User: How can a nanobody grip a site where charged side chains crowd around exposed hydrophobic ones? The target is a bacterial RelE/ParE family toxin from a type II toxin-antitoxin system.

Target: MPDQRKRLPAVFFRAATGREPVREWLRELEKEDRRVIGVDIKTVEFGWPVGMPVCKSVGKGIWEVRSNLARNRIARVLFCIYDGYMVLLHGLIKKSGKLPKVDLDLARERKSQVEEG

Starting nanobody: QVQLVETGGGLVQPGGSLRLSCTASGFTFEDYYMNWVRQAPGKGLEWLSGIRSKNGEIYYVDSVKGRFTISRDNAKNTLYLQMNSLQPDDTAVYFCARIGDWDDDRDDVYIYWGQGTQVTVSS

Folding the sequences together gives this model.
Amino acid sequence: MPDQRKRLPAVFFRAATGREPVREWLRELEKEDRRVIGVDIKTVEFGWPVGMPVCKSVGKGIWEVRSNLARNRIARVLFCIYDGYMVLLHGLIKKSGKLPKVDLDLARERKSQVEEG
Amino acid sequence: QVQLVETGGGLVQPGGSLRLSCTASGFTFEDYYMNWVRQAPGKGLEWLSGIRSKNGEIYYVDSVKGRFTISRDNAKNTLYLQMNSLQPDDTAVYFCARIGDWDDDRDDVYIYWGQGTQVTVSS
């Protein structure tokens, strides 16, 4: 058995209310979509630092795990790095296009909460 | 039951080449994302490369890009890693990995590992 130590272990962002938005989002997805996204997150956990096609910086200390899903959809899981952890901030699925500002702003807000708490 | 068996490791000179194979059984090989991972003595795991079944999408970490080539033969249930221009820093145990089924209790995926094959790059 290999040593299963992760280079960047993933944790879910937890809001002050106790909710974990990315965990909840994953649970709402189709089973195959969850599996593909989980695979790509795991790749980052064990392979960090890792670049395209799996992961890229989207600026201001926020990174994106990118997953190609069925029917030309793209999942994007935004995360920050804090205290040696990959903190999963926000997830979305779009067919194409740039990361919407509203989603990036939400991730930035959650990153600030991680850094304060 | 899932089994992954790596072969093709050995001793090689710096600058040399090796081709690793991983034979899979116990699952529908073509449906799964397959990876190569290595572990140098006293180090953590390094996730080197992966190849998806559907789109053939491939990734490499920067340290092996241009030198290593991942491929698969779905008819033979076999994953390959062609390693060229090997250097002493490539010395490690190399593992085949299938990233895995979703675990509803953990909200995460499982990883299935092979036993590994030793690659030693030395003069």

Reply: It has to cover nonpolar surface while leaving charges either paired or in water. The starting nanobody has no reliably predicted placement on this largely helical site. Every structure and outcome here is a model's prediction, not an experimental result. Numbering runs sequentially along each chain, with no antibody scheme, and all mutations are in the binder.

User: How do Ile99 to Phe and Asp107 to Phe, both in CDR3, affect the bound state?

Reply: The predicted bound state is greatly stabilised, and this variant becomes the baseline. A defined complex emerges, with Phe99 against target Val39, Lys42 and Thr43, and Phe107 among target Phe12, Arg23, Leu26 and Arg27. Aromatic rings plausibly suit both patches, since lysine and arginine offer hydrocarbon stems as well as charged tips. This step cannot divide the credit between the mutations.

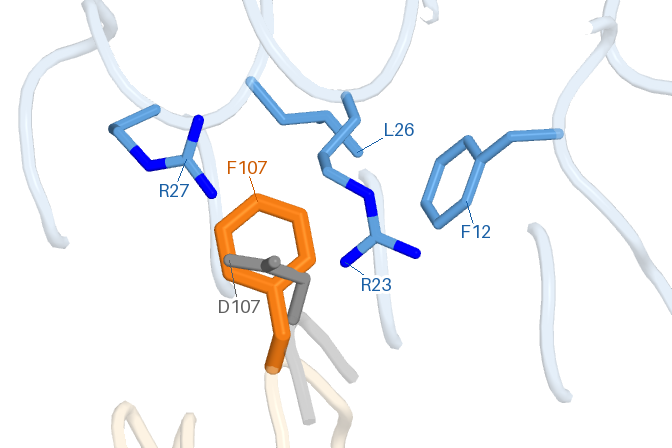
Asp107 to Phe, with the old side chain gray, the new one orange, and target Phe12, Arg23, Leu26 and Arg27 blue. Dashes in these pictures mark polar contacts in a single prediction; a bond that most other predictions lack is treated as absent in the text.

User: Is Phe107 to Asn deleterious to binding?

Reply: Yes, it is predicted to be deleterious, so the baseline stays. Asn107 loses target Leu26 and only grazes Phe12, Arg23 and Arg27. Binder Trp102 gains contact with target Gly38, but a small polar amide apparently cannot replace the ring's broad nonpolar face.

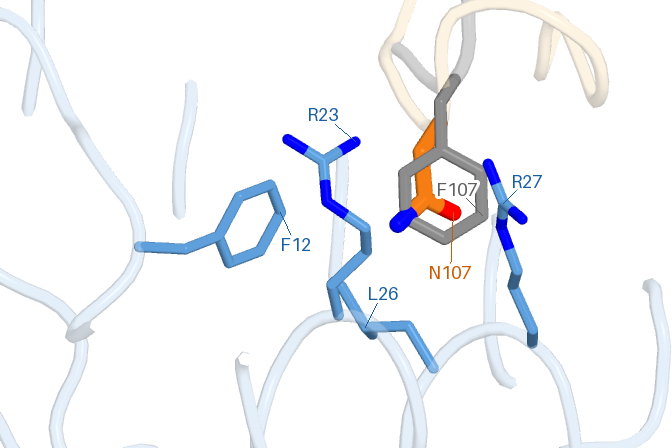
Phe107 to Asn, with target Phe12, Arg23, Leu26 and Arg27.

User: Relative to the baseline, is a CDR3 variant with Trp102 to Phe, Phe107 to Asn and Ile111 to Leu tighter or looser?

Reply: Much looser in the prediction, and it is dropped. Phe102 keeps target Arg34 but loses Arg35, while Asn107 retains only target Phe12. Ile111 rests against target Lys42 and Phe46, whereas leucine merely brushes Phe46. Packing thins at every mutated position, so the cost may be shared.

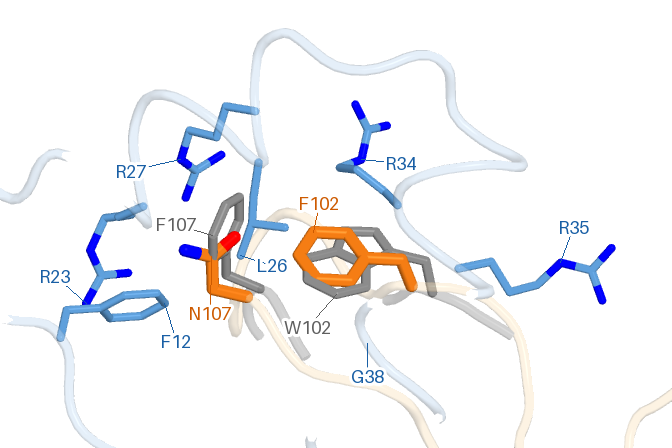
Phe107 to Asn and Trp102 to Phe, with target Phe12, Leu26, Arg34 and Arg35.

User: What is the impact of Tyr33 to Gln in CDR1, together with Phe99 to Ser and Phe107 to Tyr?

Reply: The modelled bound state is destabilised, and the baseline holds. Gln33 trades packing against target Val39 for faint contact with Asp40 and Thr43. Ser99 keeps target Val39 and hydrogen-bonds to Arg35, but leaves Lys42 and Thr43. Tyr107 bonds to the backbone of target Arg23 and loses Arg27. The new hydrogen bonds seem not to repay the lost packing.

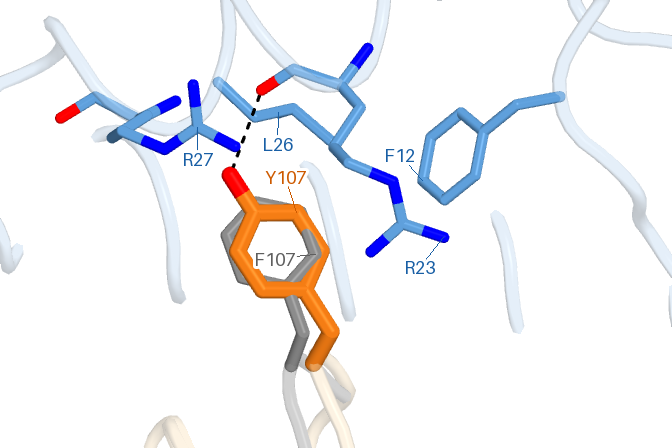
Phe107 to Tyr, with target Phe12, Arg23, Leu26 and Arg27.

User: Are Glu57 to Gln, Gly100 to Val and Trp102 to Tyr deleterious together?

Reply: Yes, severely so by prediction, and none is kept. In the baseline, Glu57 of CDR2 hydrogen-bonds to target Asn68, Gly100 skims target Arg35 and Val39, and Trp102 lies against target Arg34 and Arg35. The variant cannot be placed with confidence, so there are no new contacts to reveal which mutation matters.

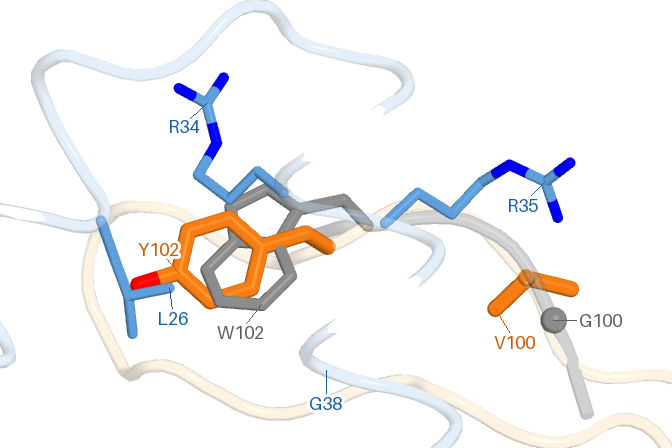
Trp102 to Tyr and Gly100 to Val, with target Leu26, Arg34, Arg35 and Gly38.

User: Do Tyr33 to Glu and Phe107 to Leu give a tighter or a looser binder?

Reply: A looser one is predicted, leaving the baseline in place. Glu33 hardly reaches target Val39, which the tyrosine leans on. Leu107 holds target Phe12, Arg23 and Arg27 but loses Leu26, although binder Trp102 now meets target Leu26 and Gly38. Leucine may be too small here, but Glu33 could also be responsible.

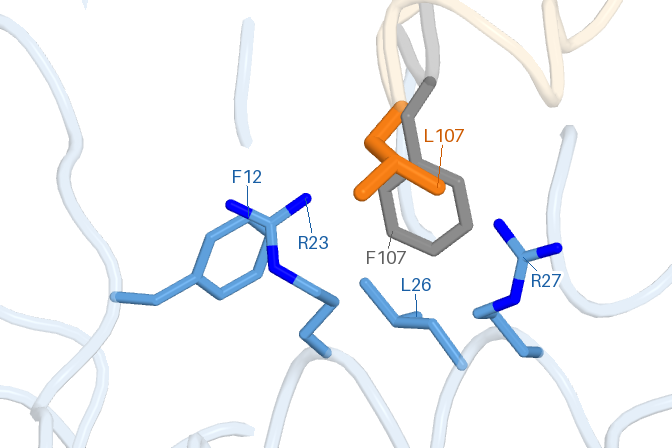
Phe107 to Leu, with target Phe12, Arg23, Leu26 and Arg27.

User: What do Asp101 to Thr, Asp104 to Asn and Asp108 to Asn do to the bound state?

Reply: They strongly destabilise it in the model and are not carried forward. In the baseline, Asp108 forms a salt bridge with target Lys42, while Asp101 and Asp104 lightly touch target Arg35 and Arg34, respectively. Without these CDR3 acids, no dependable pose appears. Their combined negative charge probably complements this basic stretch of helix.

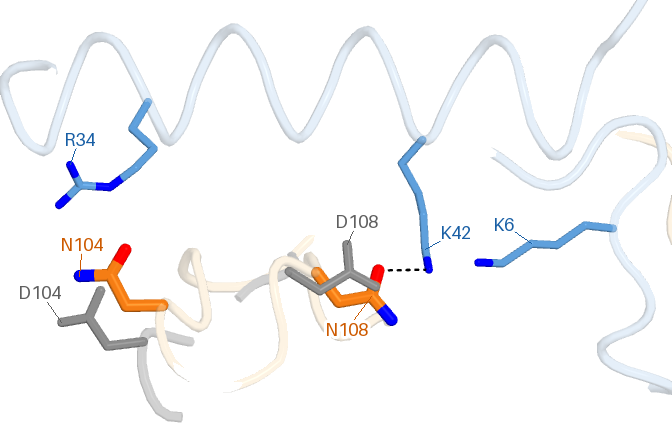
Asp108 to Asn and Asp104 to Asn, with target Lys6, Arg34 and Lys42.

User: Is Gly100 to Gln deleterious?

Reply: Yes, predicted binding weakens, so glycine stays. Either residue makes only glancing contact with target Arg35 and Val39, and binder Leu45 even gains a backbone hydrogen bond to target Arg5. The contacts do not explain the loss; perhaps CDR3 needs glycine's backbone freedom.

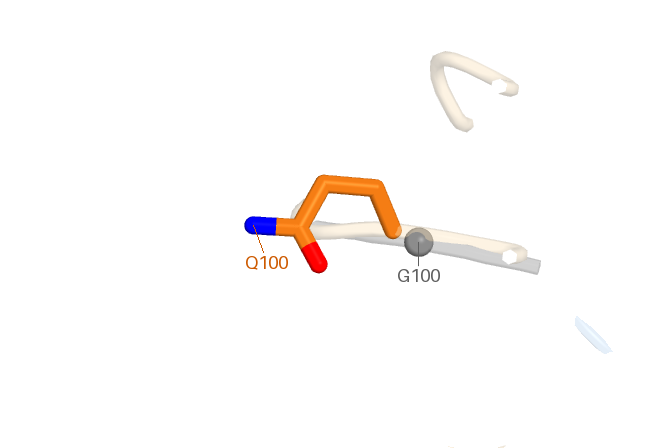
Gly100 to Gln, with no target residue near enough to draw.

User: Is the variant with Tyr33 to Gln, Arg52 to Lys and Ser53 to Gly tighter or looser than the baseline?

Reply: It is predicted to be much tighter and becomes the new baseline. Gln33 preserves the contact with target Val39 and adds a hydrogen bond to Thr43. In CDR2, Lys52 maintains arginine's salt bridge to target Asp40, while position 53 has no lasting contact before or after. Elsewhere, binder Val109 gains target Lys42. The hydrogen bond may help, or glycine may let the loop settle differently, but this step isolates neither.

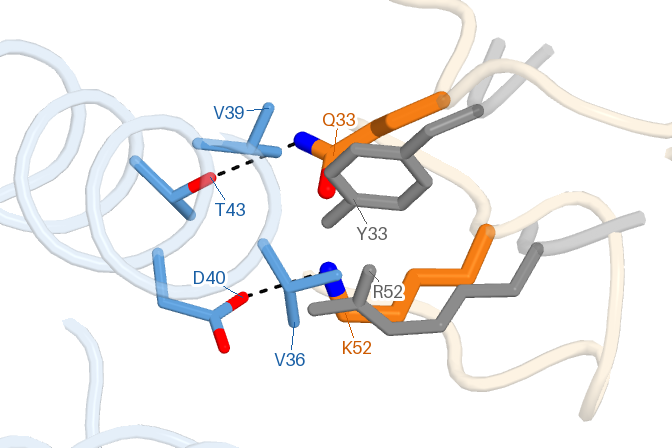
Tyr33 to Gln and Arg52 to Lys, with target Val36, Val39, Asp40 and Thr43.

User: How would you characterise the impact of Asp101 to Glu?

Reply: The computed bound state is essentially unaltered, and the baseline keeps aspartate. Both acids just brush target Arg35, suggesting that a little extra length matters little when the charge is preserved.

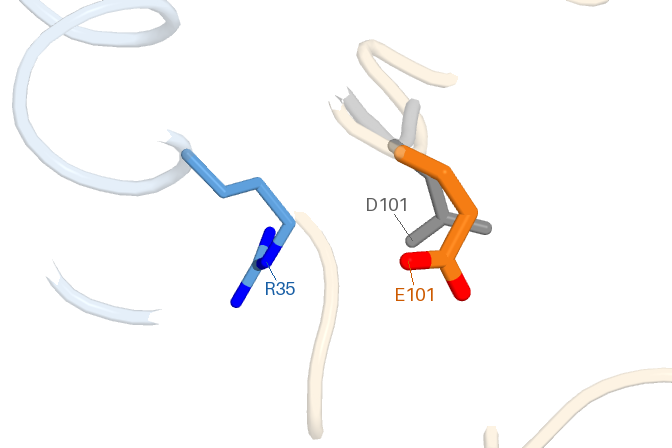
Asp101 to Glu, with target Arg35.

User: Is combining Lys52 to Tyr with Phe107 to Ala deleterious?

Reply: Yes, the predicted loss is large, and the pair is dropped. Tyr52 replaces the salt bridge to target Asp40 with a hydrogen bond. Ala107 reaches target Phe12 but gives up Arg23, Leu26 and Arg27. Losing a charge pair and most of a packed patch could each contribute.

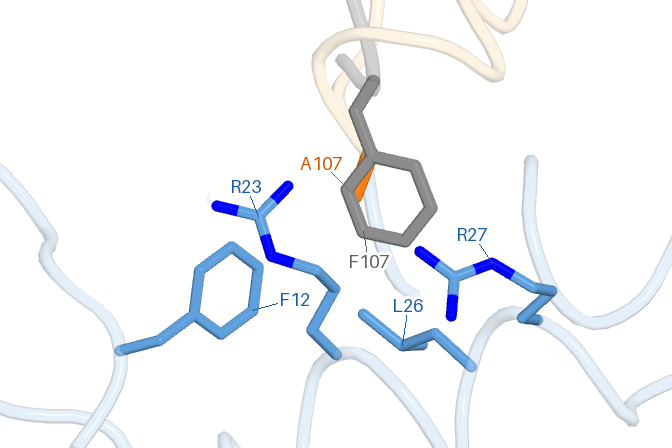
Phe107 to Ala, with target Phe12, Arg23, Leu26 and Arg27.

User: Does Asp101 to Trp make binding tighter or looser?

Reply: Much looser, according to the model, so aspartate remains. Tryptophan lies against target Lys31 and Arg35, touching more than aspartate does, while binder Val109 loses target Lys42. Since glutamate is tolerated, the likely causes are removing a negative charge near basic residues, disturbing the loop with bulk, or both.

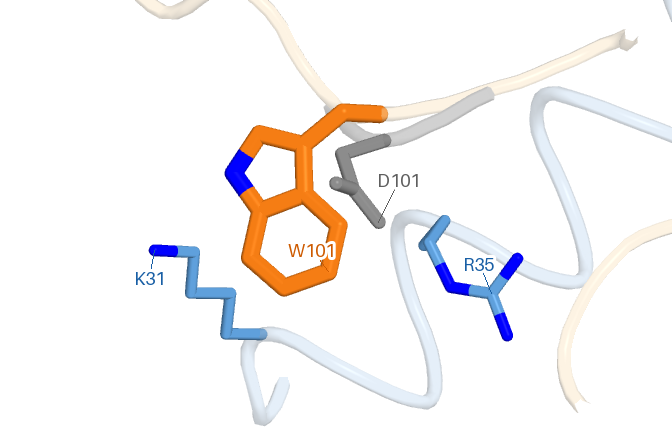
Asp101 to Trp, with target Lys31 and Arg35.

User: How does the bound state respond to Tyr110 to Thr?

Reply: It is stabilised in the prediction, and Thr110 joins the baseline. Neither residue at this CDR3 position touches the target consistently, so contacts offer no explanation. An indirect effect on loop shape is possible, as its neighbours Val109 and Ile111 both meet the target.

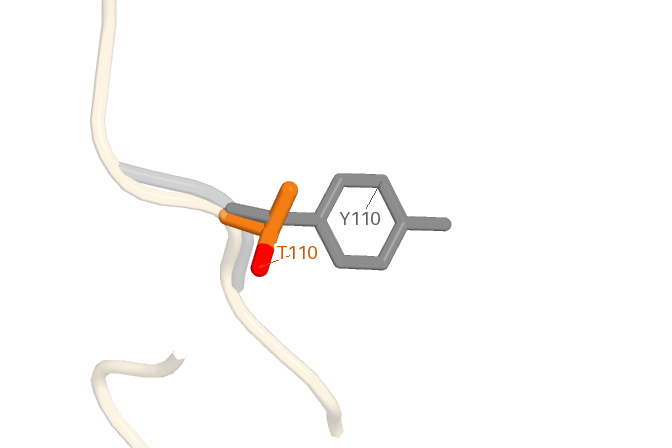
Tyr110 to Thr, with no target residue near enough to draw.

User: Are Lys52 to Asn and Phe107 to Leu deleterious as a pair?

Reply: Yes, binding is expected to weaken, and the baseline stands. Asn52 gives up the salt bridge and only skims target Val39 and Asp40. Leu107 keeps target Arg23 and Arg27 but loses Phe12 and Leu26. Both replacements may lack reach, and asparagine also lacks the complementary charge.

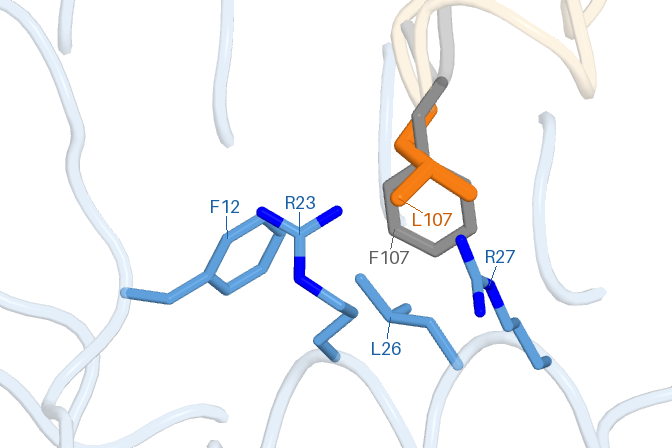
Phe107 to Leu, with target Phe12, Arg23, Leu26 and Arg27.

User: With Gln33 to Tyr, Trp102 to Phe and Phe107 to Asn, is the binder tighter or looser?

Reply: Far looser as modelled, so none is adopted. Tyr33 matches glutamine's contacts, including the hydrogen bond to target Thr43, but CDR3 sits differently. Phe102 leaves target Arg35 and meets Phe12, Leu26 and Gly38 alongside Arg34. Asn107 keeps only target Phe12 from the old patch and bonds to the backbone of Ala10. Even a new salt bridge from binder Asp105 to target Arg27 apparently fails to compensate.

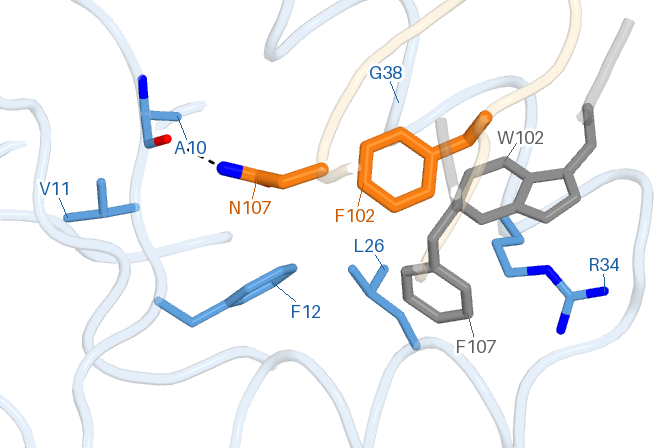
Phe107 to Asn and Trp102 to Phe, with the old binder laid onto the new pose beside target Ala10, Phe12, Leu26, Arg34 and Gly38.

User: What impact do Lys52 to Ala, Tyr59 to Trp and Phe99 to Tyr have?

Reply: The predicted bound state is greatly destabilised, and the baseline is unchanged. Ala52 loses target Asp40. Trp59, in CDR2, adds target Val50 to the existing Thr43, Pro53 and Val54 contacts. Tyr99 hydrogen-bonds to target Thr43, while binder Gln33 loses both Thr43 and Val39. The missing salt bridge is a plausible cause, as is competition for that threonine.

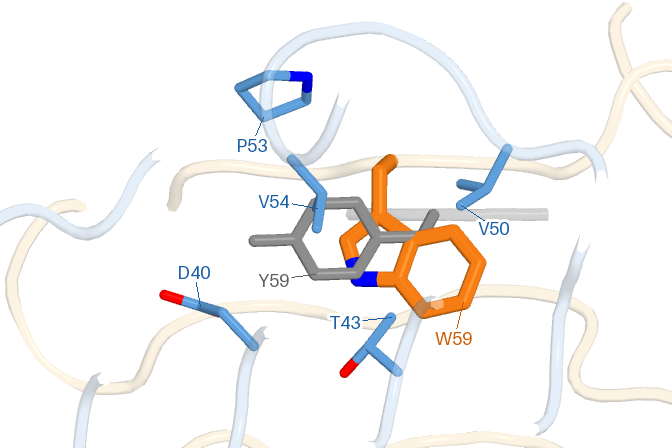
Tyr59 to Trp, with target Asp40, Thr43, Val50, Pro53 and Val54.

User: Is the combination of Phe99 to Ala, Asp104 to Leu and Val109 to Tyr deleterious?

Reply: Yes, it is predicted to be highly deleterious and is discarded. The baseline has Phe99 against target Val39, Lys42 and Thr43, Asp104 in a salt bridge with target Arg34, and Val109 against target Gly38, Val39 and Lys42. The variant has no trustworthy placement, so a cavity at 99, lost charge at 104 and crowding at 109 remain conjectures.

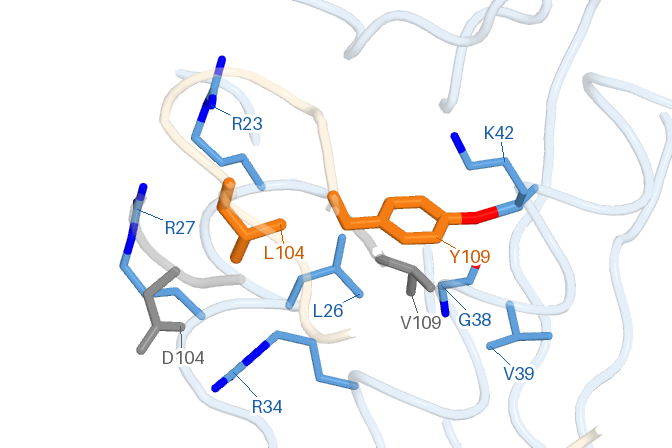
Val109 to Tyr and Asp104 to Leu, with target Arg34, Gly38, Val39 and Lys42.

User: Which design is best overall, and what does this target want from a binder?

Reply: The best carries Tyr33 to Gln, Arg52 to Lys, Ser53 to Gly, Ile99 to Phe, Asp107 to Phe and Tyr110 to Thr. It is predicted to bind far better than the start, with a confidently modelled interface.

Final nanobody: QVQLVETGGGLVQPGGSLRLSCTASGFTFEDYQMNWVRQAPGKGLEWLSGIKGKNGEIYYVDSVKGRFTISRDNAKNTLYLQMNSLQPDDTAVYFCARFGDWDDDRFDVTIYWGQGTQVTVSS

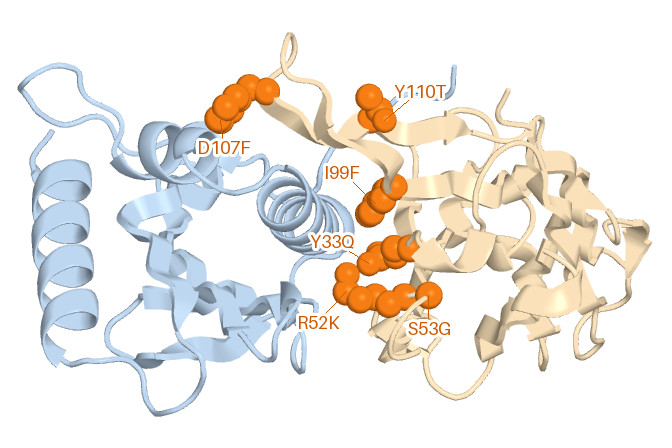
The whole final complex, with the target pale blue, the binder pale orange, and side chains that differ from the start as orange spheres.

The predictions favor hydrophobic packing bordered by matching charges. Phe107 covers the target patch around Phe12 and Leu26, where asparagine alone weakens predicted binding. Binder Phe99, Trp102, Val109 and Ile111 line the target helix from Arg34 to Phe46, joined by framework Trp47, while Tyr59 reaches target Pro53 and Val54. Their individual contributions are not isolated.

For polar contacts, the predictions favor a positive residue at binder position 52 facing target Asp40, acids at 104 and 108 facing target Arg34 and Lys42, and either aspartate or glutamate at 101. Gln33 offers a hydrogen bond to target Thr43 in the company of binder Lys52 and Gly53. Gly100 and Thr110 are preferred despite little or no direct contact.

They disfavor enlarging Gly100, putting tryptophan at 101, neutralising the CDR3 acids together, and combinations that shrink the aromatic anchors or remove the charge at 52. On this surface, an added contact is no assurance of tighter predicted binding when existing packing or charge is sacrificed for it.